Q: The target is a HIT family protein from Nosocomiicoccus.

Target sequence: MNNELYEFIKNKDYHLIRESIYSIAILDKRPATKGHILVMPKMPIETFGDIDNKVVRGDLMALMHKVATKDMDKDYTIVCHNGESAGQTDSQVHFHFIPRDDKDNLNFDLPHDTSINVVEVLEDIKVKRAEKLK

Starting nanobody: EVQLVESGGGLVQPGGSLTLSCAASGFTVKDAAMAWYRQAPGKKRELVAGILPDGLTDYMDSVKGRFTISRDNAKNSVYLQMNSLRAEDTAVYYCATDSFTPNDHDLVWGQGTLVTVSS

A: All structures and outcomes here are predictions, with no affinity measurements behind them.

Q: Numbering each chain sequentially, what does the binder's Asp98 to Leu do in CDR3?

A: Asp98 rests against target Ser20 and forms a salt bridge with target Lys66. The substitution is strongly disfavored by the calculation. No reliable pose emerges, plausibly because leucine cannot serve this polar site.

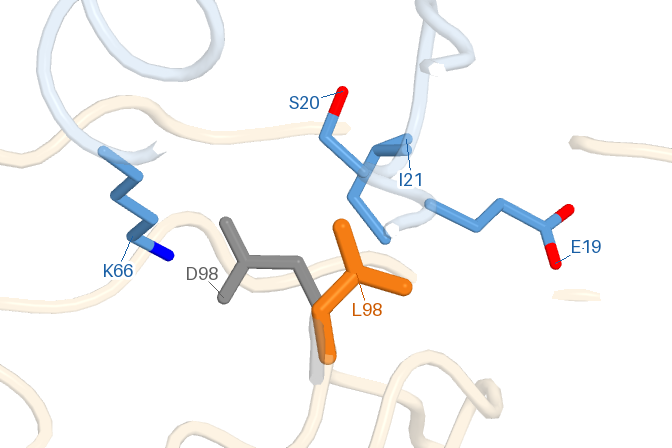
Asp98 to Leu, overlaid on the earlier pose near target Ser20 and Lys66, with the old side chain gray, the new orange and target residues blue. Each close-up shows one of several predicted models, with close polar atoms joined by dashes; only those that persist from model to model count as bonds in the text.

Q: What about Asp58 to Ser with Pro102 to Thr?

A: Asp58, in CDR2, hydrogen-bonds to target Tyr22 and Asn53 and touches Val55; Pro102, in CDR3, has no consistent partner. This candidate comes out far behind in the prediction, with its placement uncertain. Losing the aspartate's bonds may matter, but neither substitution is isolated.

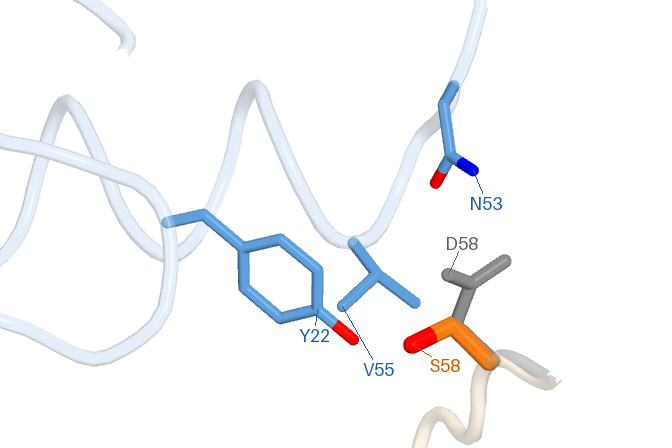
Asp58 to Ser, overlaid on the earlier pose near target Tyr22, Asn53 and Val55.

Q: And Gly50 to Arg with Leu52 to Pro, both in CDR2?

A: Gly50 grazes target Tyr22, while Leu52 lies against target Val55, Gly58 and Asp59. The pair is computed to be unfavorable and yields no dependable pose. Arginine may crowd the interface, or proline may distort the loop.

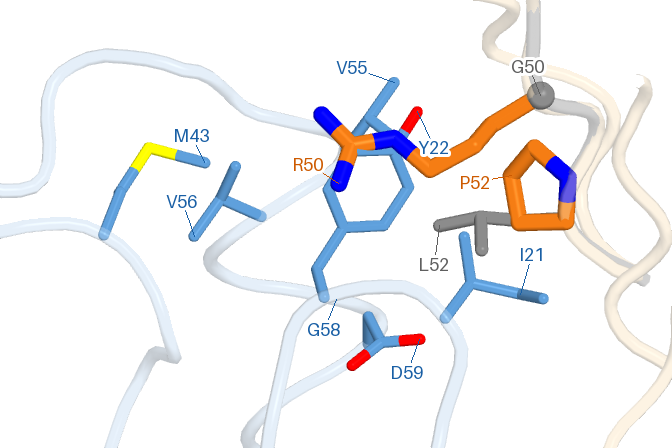
Gly50 to Arg and Leu52 to Pro, overlaid on the earlier pose near target Tyr22, Val55 and Asp59.

Q: How do Asp58 to Tyr and Pro102 to Tyr fare together?

A: The baseline's Asp58 still bonds to target Tyr22 and Asn53, and Pro102 has no lasting contact. The calculation strongly disfavors this candidate, leaving its contacts unresolved. A ring may fit poorly at position 58, though replacing the proline could also unsettle CDR3.

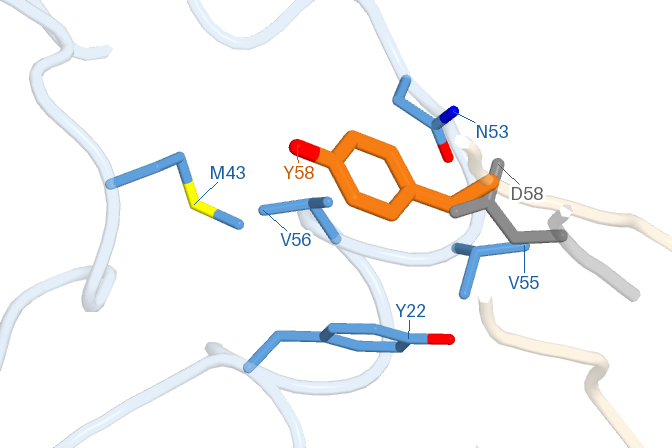
Asp58 to Tyr, near target Tyr22, Asn53 and Val55.

Q: What does Thr101 to Asp do?

A: Thr101, in CDR3, makes no regular contact with the target. The substitution is computed to be very unfavorable. There is no trustworthy pose, and the contacts do not explain the loss.

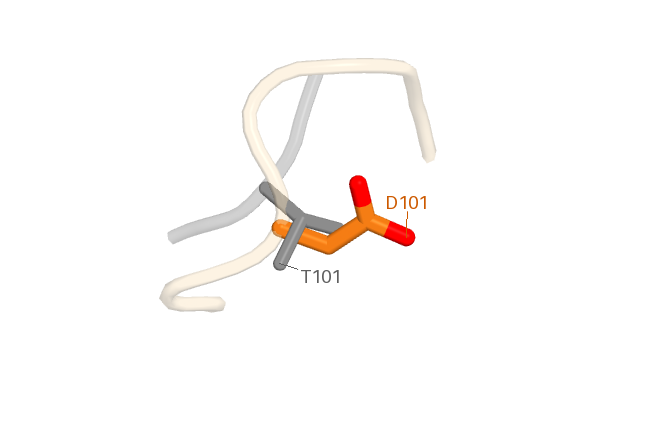
Thr101 to Asp, with no target residue near enough to show.

Q: And Phe100 to Asp, next door?

A: Phe100 also lacks a consistent partner. This candidate comes out ahead in the prediction and becomes the baseline. Asp100 forms a salt bridge with target Lys70, and the binder's Asp98 gains a backbone hydrogen bond to target Lys66. A carboxylate probably suits this positive patch better than an uncharged ring.

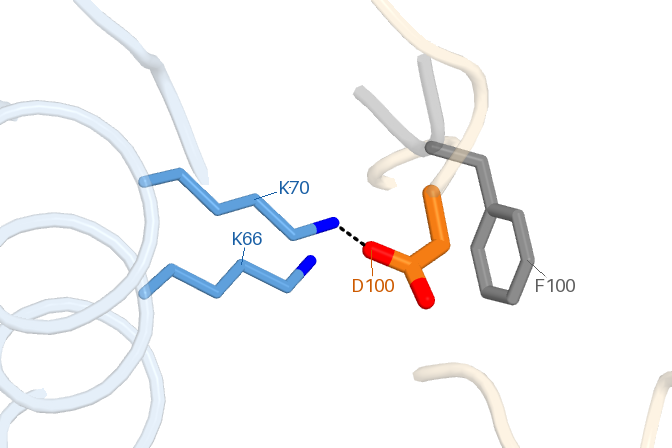
Phe100 to Asp, near target Lys66 and Lys70.

Q: What about Ala33 to Gly with His105 to Asn?

A: Ala33, in CDR1, brushes target Ile21 and Asp59; His105, in CDR3, bonds backbone to backbone with target Glu19. The pair is favored by the calculation, and both carry forward.

Asn105 keeps that bond and hydrogen-bonds to the backbone of target Leu16, while Gly33 just reaches target Ile21. The binder's Leu52 shifts from target Gly58 onto Tyr22 and Asp59, and Asp98 bonds to the backbone of target Ile21, although Asp58 loses target Tyr22. Smaller residues may let the loops settle differently, but neither substitution can take sole credit.

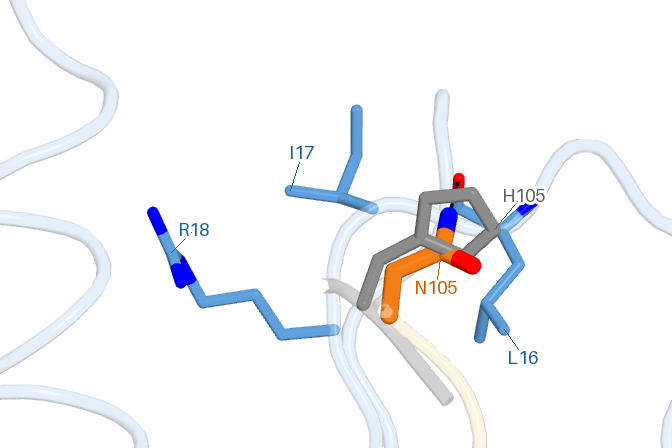
His105 to Asn, near target Leu16, Ile17 and Arg18.

Q: How does Leu107 to Val fare?

A: Leu107, in CDR3, sits against target Glu19, Ser20 and Ile21. Valine falls far behind in the prediction, without a settled pose. Though also hydrophobic, it is shorter and branches nearer the backbone, so it may not reach this surface.

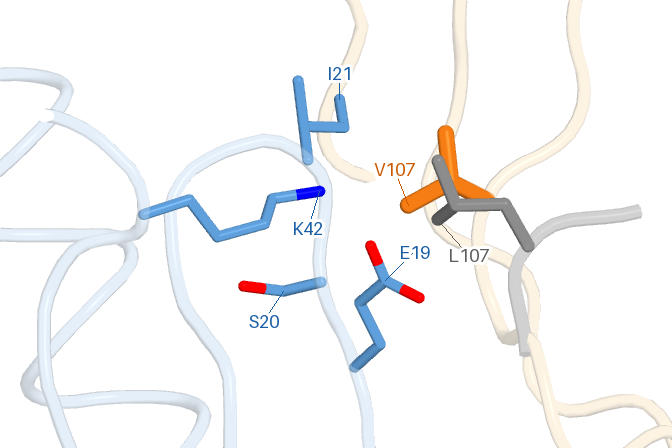
Leu107 to Val, near target Glu19, Ser20, Ile21 and Lys42.

Q: And Thr57 to Gln with Asn105 to Leu?

A: Thr57, in CDR2, skims target Val55; Asn105 bonds to the backbones of target Leu16 and Glu19. The calculation disfavors the pair. Gln57 remains marginal, while Leu105 keeps only the Glu19 bond. Leucine's inability to form side-chain hydrogen bonds is a likely cause, though Gln57 may contribute.

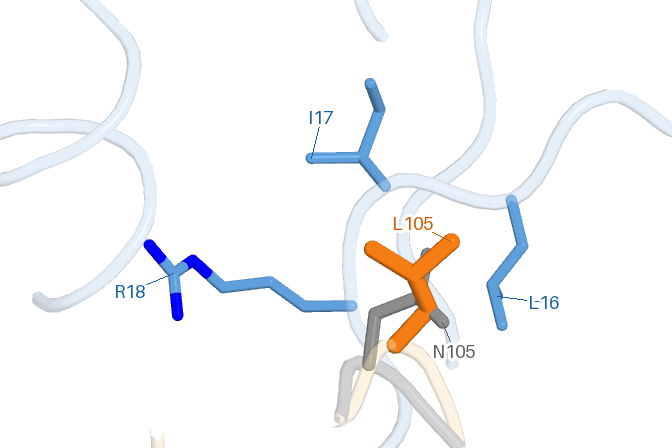
Asn105 to Leu, near target Leu16, Ile17 and Arg18.

Q: What happens with Asp98 to Glu?

A: Asp98 now touches target Ser20 and Ile21, bonds to the latter's backbone, and lies near the like-charged target Asp59. The substitution is computed to be unfavorable. Glu98 makes a salt bridge with target Lys66 but loses Ile21, and the binder's Leu52 loses target Tyr22. Given the leucine result, both short reach and polarity seem important here.

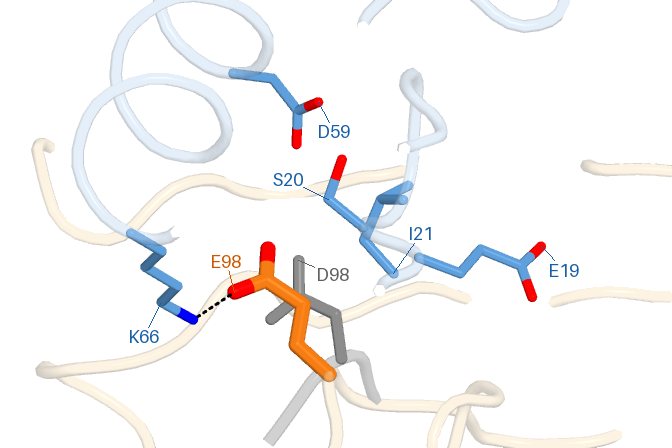
Asp98 to Glu, near target Ser20, Ile21, Asp59 and Lys66.

Q: And Asp106 to Gly?

A: Asp106, in CDR3, leans on target Leu16, close to the negative target Glu19. Glycine is favored by the calculation and joins the baseline. It makes only faint contact with either residue, so relief of charge repulsion probably outweighs the lost packing.

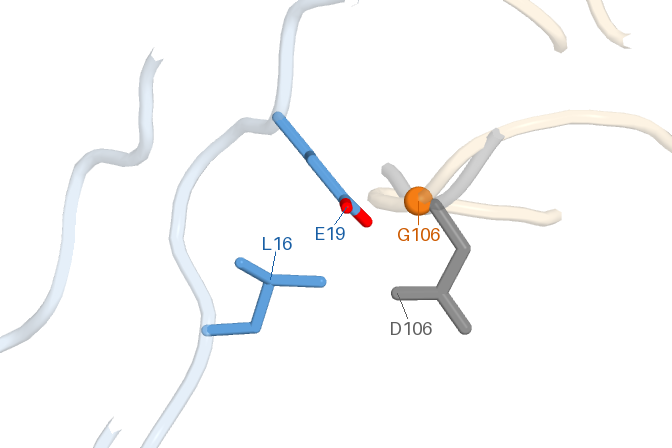
Asp106 to Gly, near target Leu16 and Glu19.

Q: What about Gly50 to Arg with Leu56 to Trp?

A: In CDR2, Gly50 now makes a backbone hydrogen bond to target Tyr22, and Leu56 rests on target Lys54. This candidate comes out far behind in the prediction and cannot be placed reliably. Both Arg50 candidates lose, suggesting limited room there, but each carries another substitution.

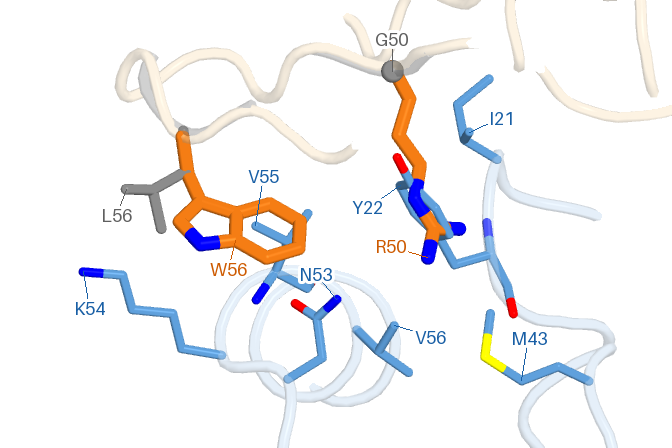
Gly50 to Arg and Leu56 to Trp, overlaid on the earlier pose near target Tyr22 and Lys54.

Q: How does Thr57 to Ser compare?

A: Thr57 has only glancing contact with target Val55. The prediction is about level, so the baseline keeps threonine. Serine touches just as lightly, suggesting the methyl group contributes little.

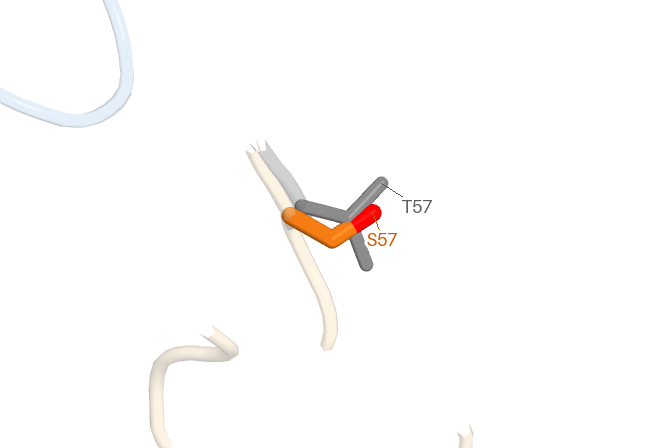
Thr57 to Ser, with no target residue near enough to show.

Q: And Gly33 to Phe?

A: Gly33 lightly touches target Ile21. Phenylalanine is strongly disfavored by the calculation. Its ring meets target Gly58, Asp59 and Ala62, while the binder's Asp58 and Asp98 regain bonds to target Tyr22 and Lys66, respectively. However, Leu52 loses target Tyr22 and Asp59, and Asp98 loses its bond to target Ile21. The bulk apparently displaces a better arrangement.

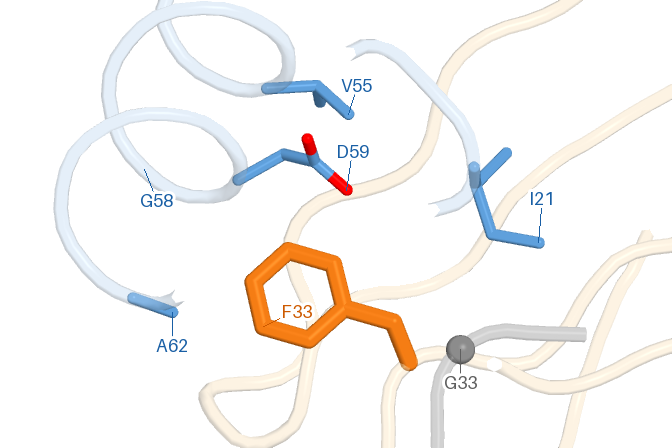
Gly33 to Phe, near target Ile21, Gly58, Asp59 and Ala62.

Q: What does Asp58 to Glu do?

A: Asp58 hydrogen-bonds to target Asn53 and touches Val55. Glutamate comes out behind in the prediction. It keeps both contacts and adds target Tyr22, while Asp98 gains a backbone bond to target Lys66, so the contacts leave this outcome unexplained.

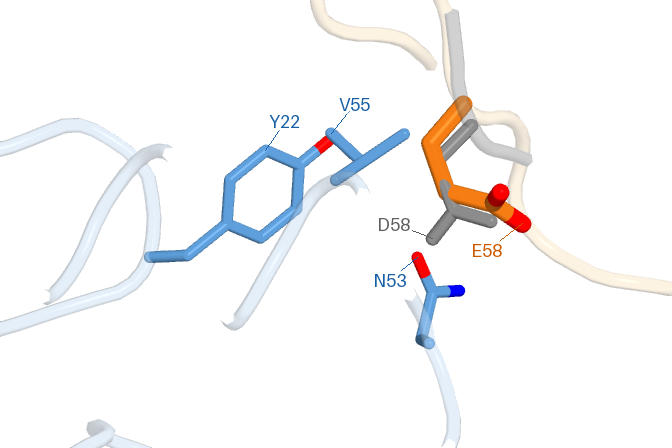
Asp58 to Glu, near target Tyr22, Asn53 and Val55.

Q: Which design is best overall?

A: The baseline carrying Ala33 to Gly, Phe100 to Asp, His105 to Asn and Asp106 to Gly. It comes out far ahead of the start in the prediction, with a confidently modelled interface.

Its sequence: EVQLVESGGGLVQPGGSLTLSCAASGFTVKDAGMAWYRQAPGKKRELVAGILPDGLTDYMDSVKGRFTISRDNAKNSVYLQMNSLRAEDTAVYYCATDSDTPNDNGLVWGQGTLVTVSS

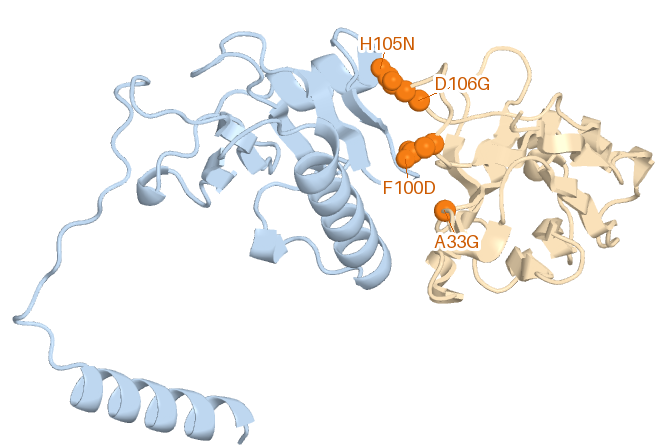
The final complex, with the target pale blue, the binder pale orange and side chains that differ from the start as orange spheres.

Q: What does this target want from a binder?

A: In CDR3, the predictions favor matched charges: Asp100, which ends up bridging target Arg18, Lys66 and Lys70, and glycine over an acid at 106, beside target Glu19. They also favor short polar side chains that bond to the target's backbone, Asp98 at Ile21 and Asn105 at Leu16, along with CDR2's Asp58 at target Asn53.

The modelled packing comes from Ala35 and framework Leu47 on target Ile21, Leu52 on target Tyr22 and Val55, Leu56 on target Lys54, and Leu107 on target Glu19 and Ser20. The predictions argue against bulk at binder position 33 and perhaps 50, aspartate at 101, valine at 107, and longer acids at 58 or 98.